# A nanobody on the helical face of a SiaC family protein

## The starting interface

The target is a SiaC family regulatory phosphoprotein domain-containing protein from Cytophagales, possibly just one domain of it.

Target sequence: MENLSIEPSKFSPQVDFDGDTGSLEIKGASFMEHPLEFYDPILAWLDQFAKVPHPKSTLKVHLSYFNSGSSGIIFDIFQLLEEKAAMSPVSIEWHVDPNDEEMLAEGEEFKECFEKLDFNIIQN

Starting nanobody: QVQLVESGGGLVQAGGSLRLSCAASGFTVIDYNMAWYRQAPGKEREWVAAIVGDRARTKYADSVKGRFTISRDNAKNTVYLQMNSLKPEDTAVYYCYVRVSGSYWGQGTQVTVSA

This is the structural model for those sequences.
């Protein structure tokens, strides 16, 4: 399948998904007015990616901020990867900037929701 | 075939309460993450709450935390949203949502909160 690359903007994150290696990354900030439009192609890509086993898949999420509209999409992303984890190894890296207590708490809440995922909170 | 049917919307005064229901068919609610979204006039659909996994873990948008409670009844294959201390800004069409090999939405139920 083709790789997915999206350049960052002032309001949207950088997205780099490599379908051959299983190396997936989302970084930046997510506070777009229309987050569903931005994430539709990302979720469609992940739907196809989740159908194929990989030796290992890793999603790195490093968001300095995300609005509530992005939260539901983050749930969808993690659910898709949890489904893939039943087929082949998947790990999540939730990266937190120094002293960002809010983003740390958000990561802990997602980790509790997805107990079947190898979910690692990375404090920098 | 996956279907979601919302009910329980209506008109309520600020400070009041409503309970929304989402009857699901074509899948078992315990096996999937279930969510509520809402769409206010002229705004994008926004996530409200989710209930996840066998242990029914929950997460809420900041705007509703402490006022809304998502729950489910596995025997009835139904998800609920209890909305307390309602505010005019909670006025919206509320949608039940699930992803089962694709995104599925209910028809929506109108909630109108008058001042």
């Amino acid at each position: 399948m083709e790789n997915l690359s999206i350049e960052p903007s002032k309001f949207s994150p950088q997205v780099d998904f490599d379908g051959d290696t299983g190396s997936l990354e989302i970084k930046g900030a997510s506070f777009m007015e229309h987050p569903l439009e931005f994430y539709d192609p990302i979720l469609a890509w992940l739907d196809q990616f989740a159908k194929v086993p990989h030796p290992k898949s890793t999603l790195k999420v490093h968001l300095s901020y995300f609005n509530s509209g992005s939260s539901g999409i983050i749930f969808d992303i993690f659910q898709l990867l949890e489904e893939k984890a039943a087929m082949s190894p998947v790990s999540i890296e939730w990266h937190v900037d120094p002293n960002d207590e809010e983003m740390l708490a958000e990561g802990e809440e997602f980790k509790e929701c997805f107990e079947k995922l190898d979910f690692n909170i990375i404090q920098n | 075939q996956v279907q979601l049917v919302e009910s329980g919307g209506g008109l309520v005064q600020a400070g009041g309460s409503l309970r929304l229901s989402c009857a699901a068919s074509g899948f078992t609610v315990i096996d999937y993450n279930m969510a509520w979204y809402r769409q206010a006039p002229g705004k994008e659909r926004e996530w409200v709450a989710a209930i996840v996994g066998d242990r029914a873990r929950t997460k809420y948008a900041d705007s509703v935390k402490g006022r809304f409670t998502i729950s489910r009844d596995n025997a009835k294959n139904t998800v609920y949203l209890q909305m307390n201390s309602l505010k005019p800004e909670d006025t919206a069409v509320y949608y039940c949502y699930v992803r089962v090999s694709g995104s599925y939405w209910g028809q929506g139920t109108q909630v109108t909160v008058s001042a």

Numbering runs sequentially along each chain. All structures and outcomes here are a model's predictions, not laboratory measurements.

The nanobody lies across a central target helix carrying F75, D76 and Q79. Binder W47, A50, V52 and K59 surround target F75, while binder N33 and Y97 hydrogen-bond to target Q79 and D76, respectively. On one flank, CDR2 forms salt bridges with target E106, E109 and E115. On the other, CDR3 reaches the helix carrying target L43 and D47.

Each mutant changes the binder and is compared with the baseline, the best design so far.

## CDR2 and CDR3 across the central helix

With A50->S and R99->Y, the nanobody is more likely to bind, by the model, and this mutant becomes the baseline. Position 50 still rests against target F75. R99 touches target L43 and D76 and forms a salt bridge with D47, whereas Y99 lies against target L43, D47 and L80 and hydrogen-bonds to the backbone of L43 and A44. A ring that covers leucines and offers a hydroxyl plausibly suits this patch, although neither mutation is tested alone.

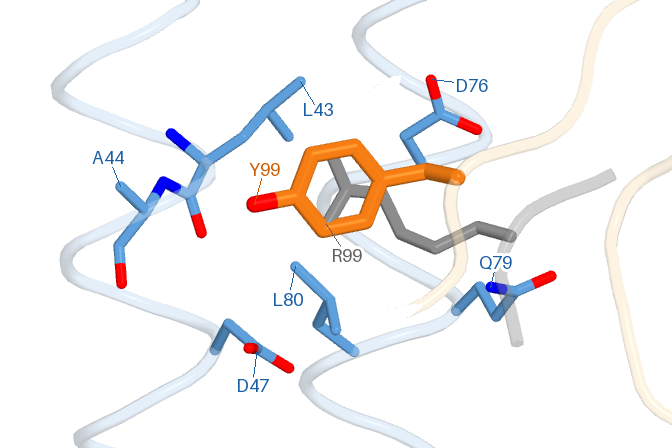
R99->Y beside target L43, D47 and L80, with the old side chain gray, the new one orange and target residues blue. Here and below, any dashes link polar atoms that lie close in one sampled model; some don't hold up in repeat predictions, and the text doesn't count them.

S50->L with R55->W makes binding far less likely, by the model, which cannot place the mutant reliably. Leucine may crowd target F75, and tryptophan cannot replace the salt bridge from binder R55 to target E115. Either could be responsible.

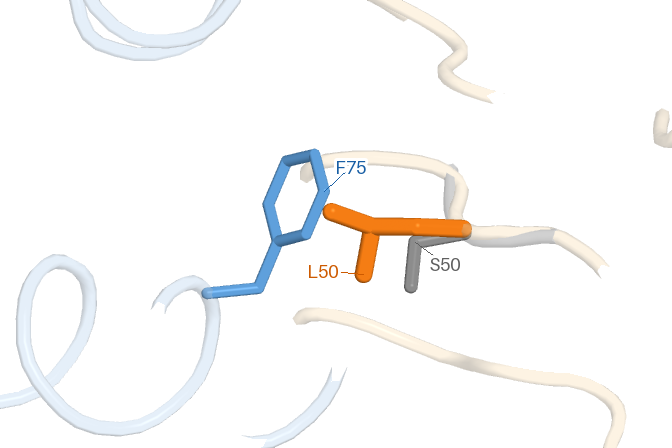
S50->L near target F75, with the mutant overlaid on the earlier pose.

## CDR1 and the CDR3 loop

The model rates Y32->T with S101->K far less likely to bind. Y32 leans on target Q79, which the shorter threonine hardly reaches. K101 only grazes target D47, as serine does, so the added charge finds no firm partner. Binder E44 also loses its hydrogen bond to target H34, and binder D54 its salt bridge to target K116.

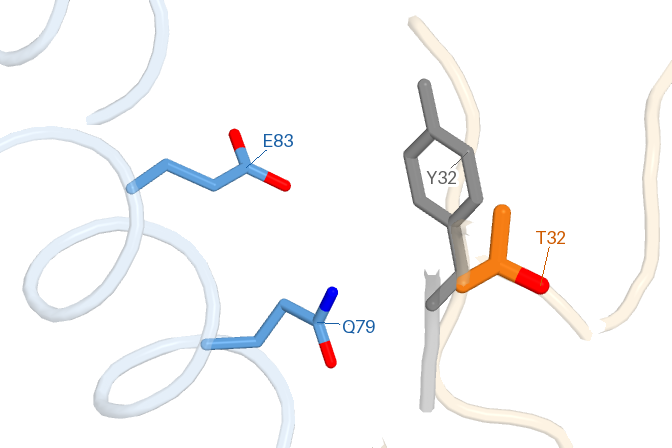
Y32->T with target Q79 and E83.

N33->F and S101->D give a mutant that is predicted to be much less likely to bind, with no dependable placement. In the baseline, N33 touches target F75 and hydrogen-bonds to D76 and, through a backbone bond, to Q79. Phenylalanine brings bulk without a polar side chain, while D101 may put like charge near target D47.

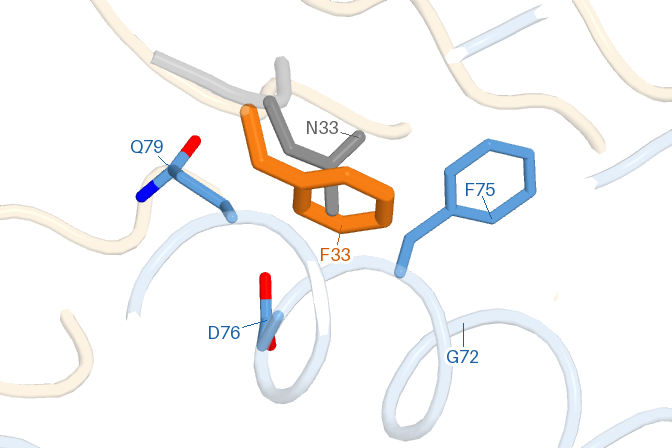
N33->F overlaid on the earlier pose, near target F75, D76 and Q79.

Combining Y32->W with S103->V leaves the nanobody less likely to bind, by the model. The larger ring contacts target E83 instead of Q79, and V103 loses serine's faint contact with target D40. Aromatic character at position 32 does not seem to guarantee the same fit.

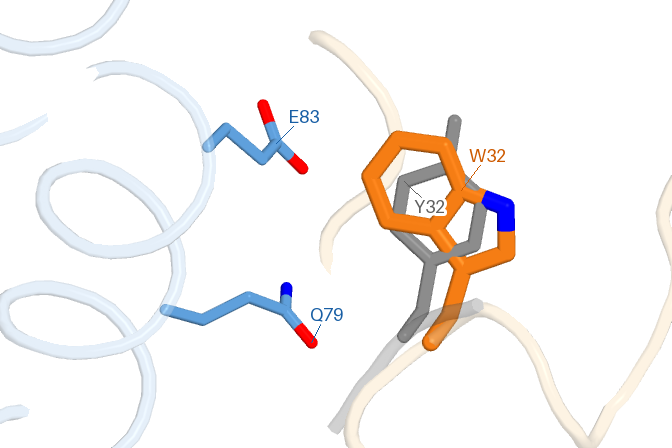
Y32->W beside target Q79 and E83.

## The acidic flank and the central helix

For Y32->F with R57->P, predicted binding becomes far less likely. F32 keeps the contact with target Q79. R57 lies against target C113 and forms a salt bridge with E115, whereas proline touches target E109 and has no charge to offer. Binder N33 also trades its backbone bond with target Q79 for a bond to the backbone of G72. Proline may reshape CDR2, but the missing tyrosine hydroxyl could matter too.

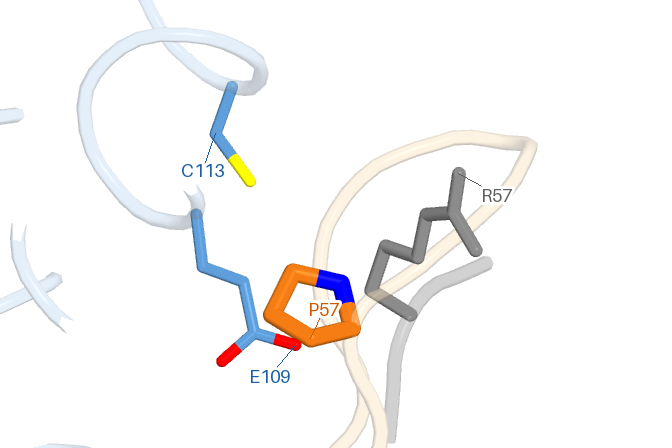
R57->P near target E109 and C113, with the old binder overlaid on the new pose.

Pairing N33->D with Y99->Q yields a mutant far less likely to bind, according to the model, and its position is uncertain. Aspartate resembles asparagine in shape but would bring negative charge beside target D76. Glutamine can hydrogen-bond, yet lacks the ring that covers target L43 and L80.

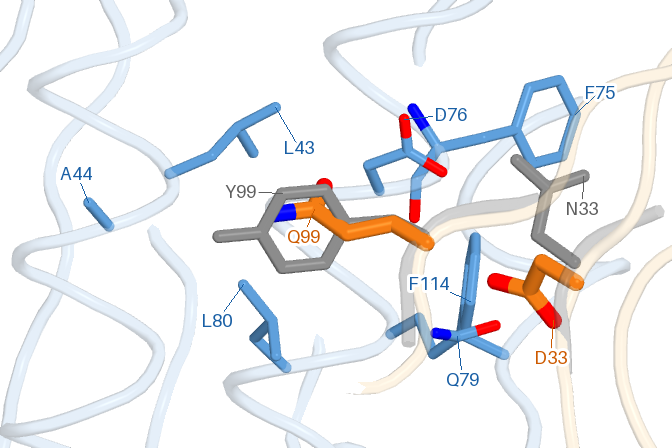
Y99->Q and N33->D overlaid on the earlier pose, near target L43, D76, Q79 and L80.

R57->L together with S101->N is much less likely to bind in the prediction. Leucine touches target E112 and C113 but forfeits the salt bridge with E115, and N101 merely brushes target D47. Binder D31 gains a backbone hydrogen bond to target Q79, while binder W47 leaves target F75 and binder D54 loses target K116. Both replacements of R57 suggest that nonpolar contact is a poor substitute for charge on this acidic flank.

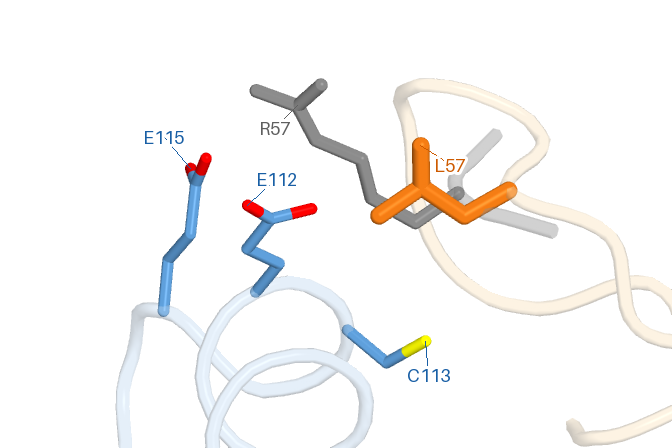
R57->L with target E112, C113 and E115.

After N33->L and S50->A, the model finds binding far less likely. The nanobody docks differently: both positions leave target F75, with L33 meeting target E109 and A50 scarcely reaching C113. Since the starting design already has alanine at 50, suspicion falls on leucine, whose side chain cannot hydrogen-bond to target D76.

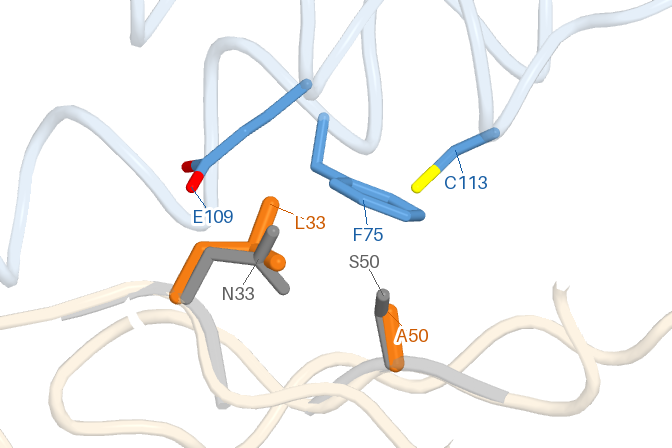
N33->L and S50->A near target F75, E109 and C113, with the old binder overlaid on the new pose.

N33->L with Y99->R is also far less likely to bind, by the model. L33 touches target F75 and Q79 but makes none of asparagine's hydrogen bonds. R99 restores the salt bridge with target D47 while giving up tyrosine's contact with target L80 and its bonds to the backbone of L43 and A44. Binder W47 loses its hold on target S68 and F75, so the effect spreads beyond the mutated sites.

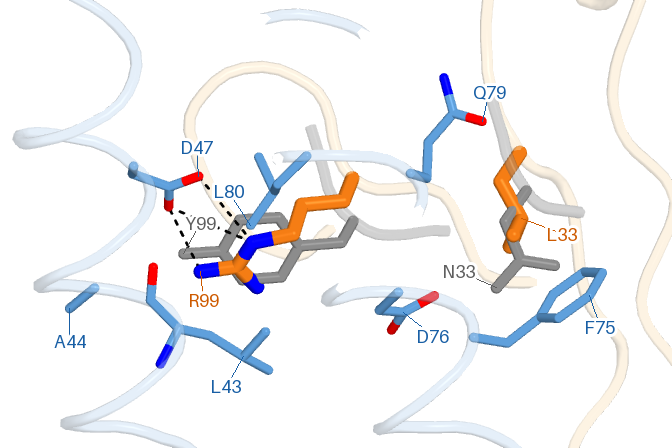
Y99->R and N33->L among target L43, D47, F75, Q79 and L80.

## The rim of the interface

D54->Y and Y99->V make the nanobody much less likely to bind, by the model, and no trustworthy arrangement emerges. Tyrosine at 54 removes the charge that pairs with target K116. Valine at 99 remains hydrophobic, but is probably too short to span target L43 and L80 and has no hydroxyl to offer.

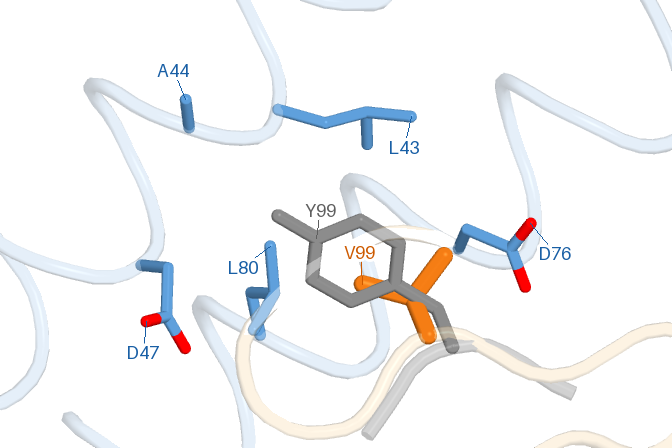
Y99->V with target L43, A44, D47 and L80.

The prediction for D31->T with Y32->G is that binding is far less likely, and the docking is unresolved. D31 only skims target Q79 and E83, so it has little direct contact to lose. Glycine removes the ring that rests on target Q79 and may also loosen CDR1.

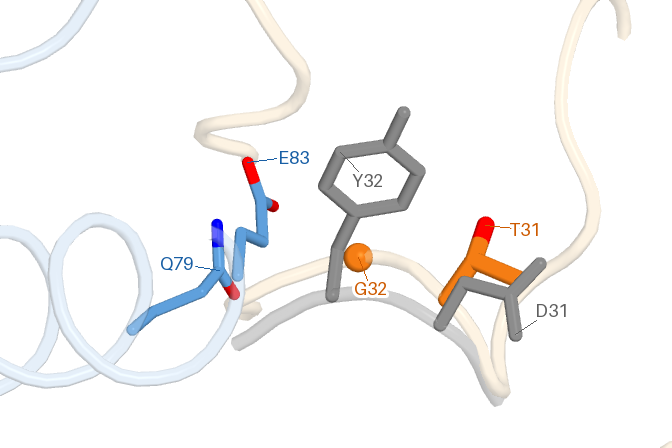
Y32->G and D31->T near target Q79 and E83, overlaid on the earlier pose.

## The surface around target F75 and D76

With Y97->F and S101->Q, the model judges binding far less likely and cannot settle on a placement. Y97 both lies against target D76 and hydrogen-bonds to it. Phenylalanine keeps the ring but lacks the hydroxyl, which suggests that this bond matters. However, the longer glutamine near target D47 could also contribute.

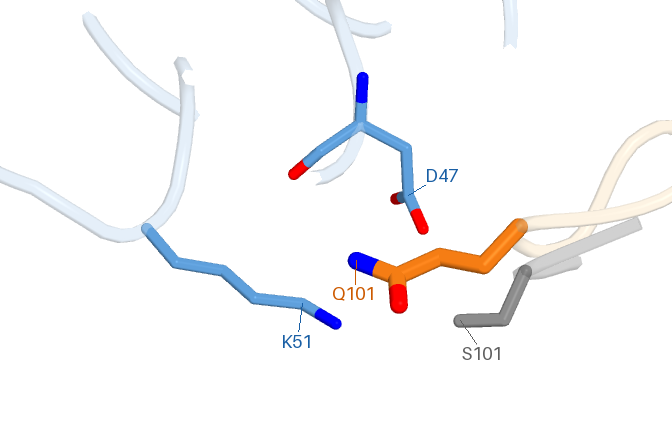
S101->Q near target D47 and K51, overlaid on the earlier pose.

The mutant carrying Y97->L and S103->A is far less likely to bind, by the model, again without a reliable position. S103 has only a glancing contact with target D40. The likelier cause is leucine, which offers the carboxylate of target D76 no hydrogen-bond donor.

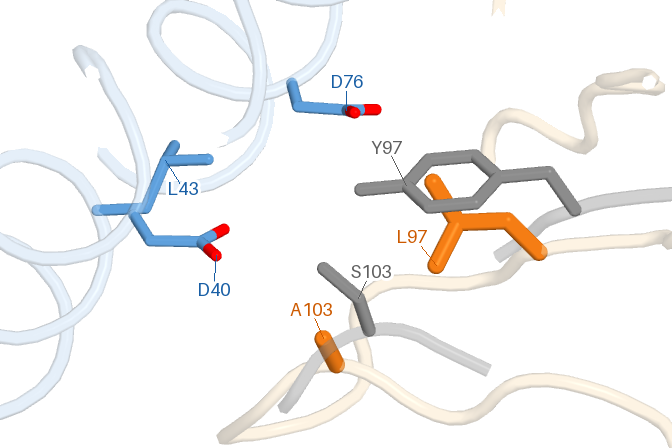
Y97->L and S103->A with target D40, L43 and D76.

S50->V with S101->G is more likely to bind, by the model, and both mutations enter the baseline. Valine keeps the contact with target F75 and may give that ring a better nonpolar surface without leucine's length. Glycine still grazes target D47 and may let CDR3 turn more easily. Binder E44 no longer sits charge against charge with target E33, but binder K59 loses target F110 and binder K65 its salt bridge to target E109. The contacts do not clearly explain the gain.

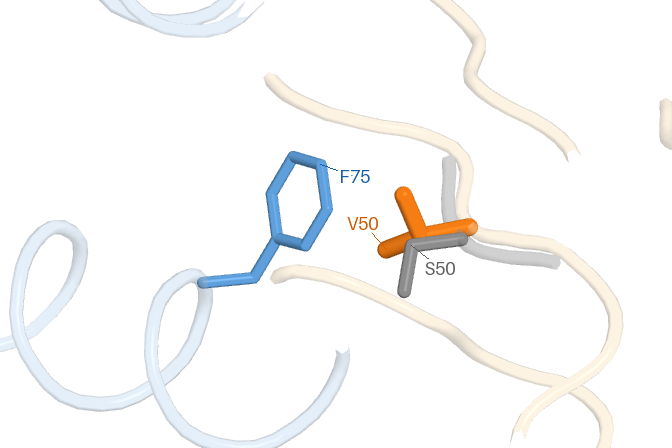
S50->V beside target F75.

Against this baseline, N33->L with V50->A is predicted to be far less likely to bind. N33 here hydrogen-bonds to the backbone of target F75 and makes a backbone bond with Q79. The mutant docks differently, with L33 among target F75, E109 and F110, and A50 off F75 and faintly touching C113. Asparagine's polar contacts may help keep the nanobody in register.

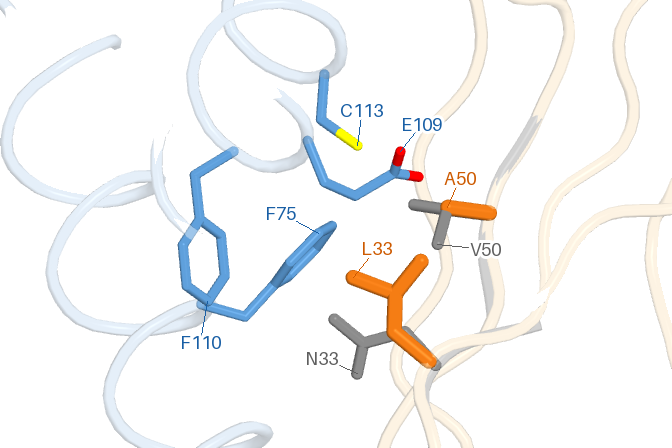
N33->L and V50->A near target F75, E109, F110 and C113, with the old binder overlaid on the new pose.

Y97->V and G101->S leave the nanobody much less likely to bind, by the model, and its placement is in doubt. Serine at 101 is tolerated in earlier baselines, which points toward valine and the loss of both ring and hydroxyl beside target D76.

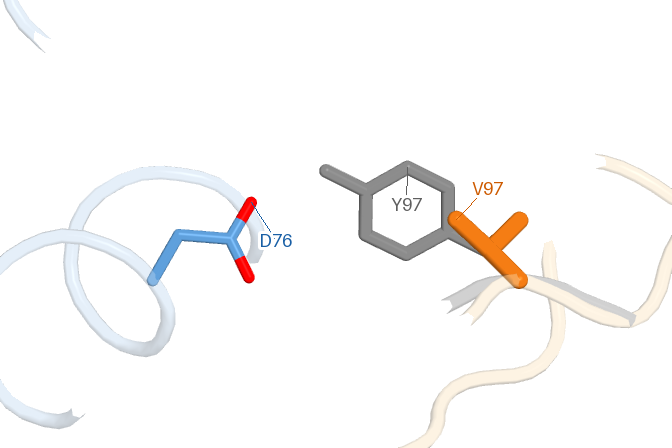
Y97->V near target D76, overlaid on the earlier pose.

By the model, D54->L with Y97->V is far less likely to bind, and no convincing complex forms. These nonpolar side chains can make neither the salt bridge to target K116 nor the hydrogen bond to target D76. Position 54 never changes alone, so its share is unknown.

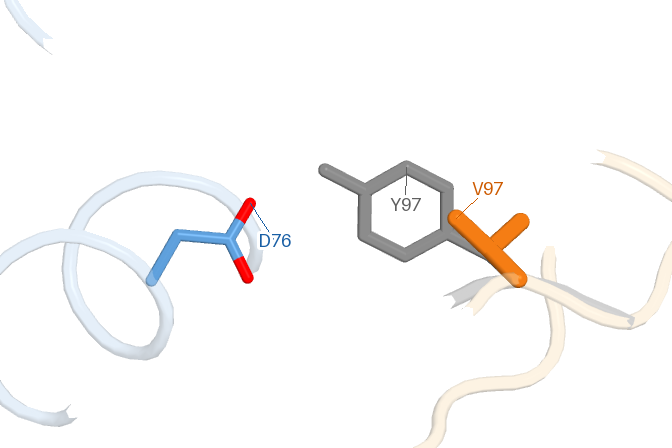
Y97->V beside target D76, with this mutant overlaid on the earlier pose.

## What the target asks of a binder

The best design carries A50->V, R99->Y and S101->G relative to the start. By the model, it is far more likely to bind than the starting nanobody, and its interface is confidently predicted.

Final nanobody: QVQLVESGGGLVQAGGSLRLSCAASGFTVIDYNMAWYRQAPGKEREWVAVIVGDRARTKYADSVKGRFTISRDNAKNTVYLQMNSLKPEDTAVYYCYVYVGGSYWGQGTQVTVSA

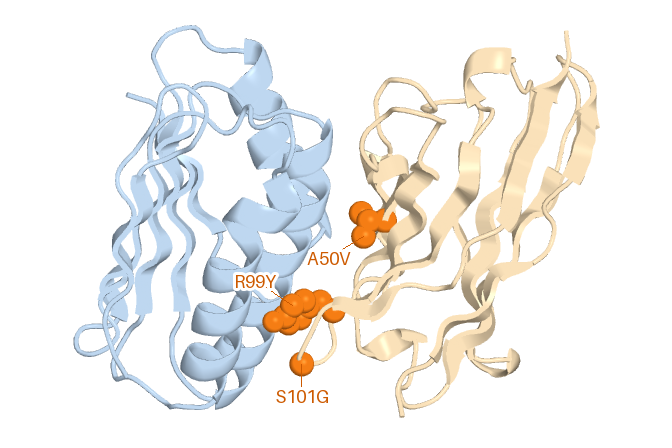
The final complex, with the target pale blue, the binder pale orange and side chains that differ from the start as orange spheres.

Because the mutations come in pairs, the preferences at individual positions remain inferences. The predictions favor nonpolar cover for target F75 from binder W47, V52 and a compact residue such as valine at 50. Along the same helix they favor polar partners: asparagine at binder 33, and tyrosine at 97 for target D76. Tyrosine also suits binder 32 against target Q79, and 99 against target L43 and L80, while 101 does best small.

On the charged flank, the predictions favor keeping binder R55 and R57 for target E115, K59 for target E106 and E109, and D54 for target K116. They weigh against replacing these charges or the hydrogen-bonding side chains with nonpolar ones, placing acids near target D47 or D76, shrinking the ring at binder 32, and enlarging binder 101.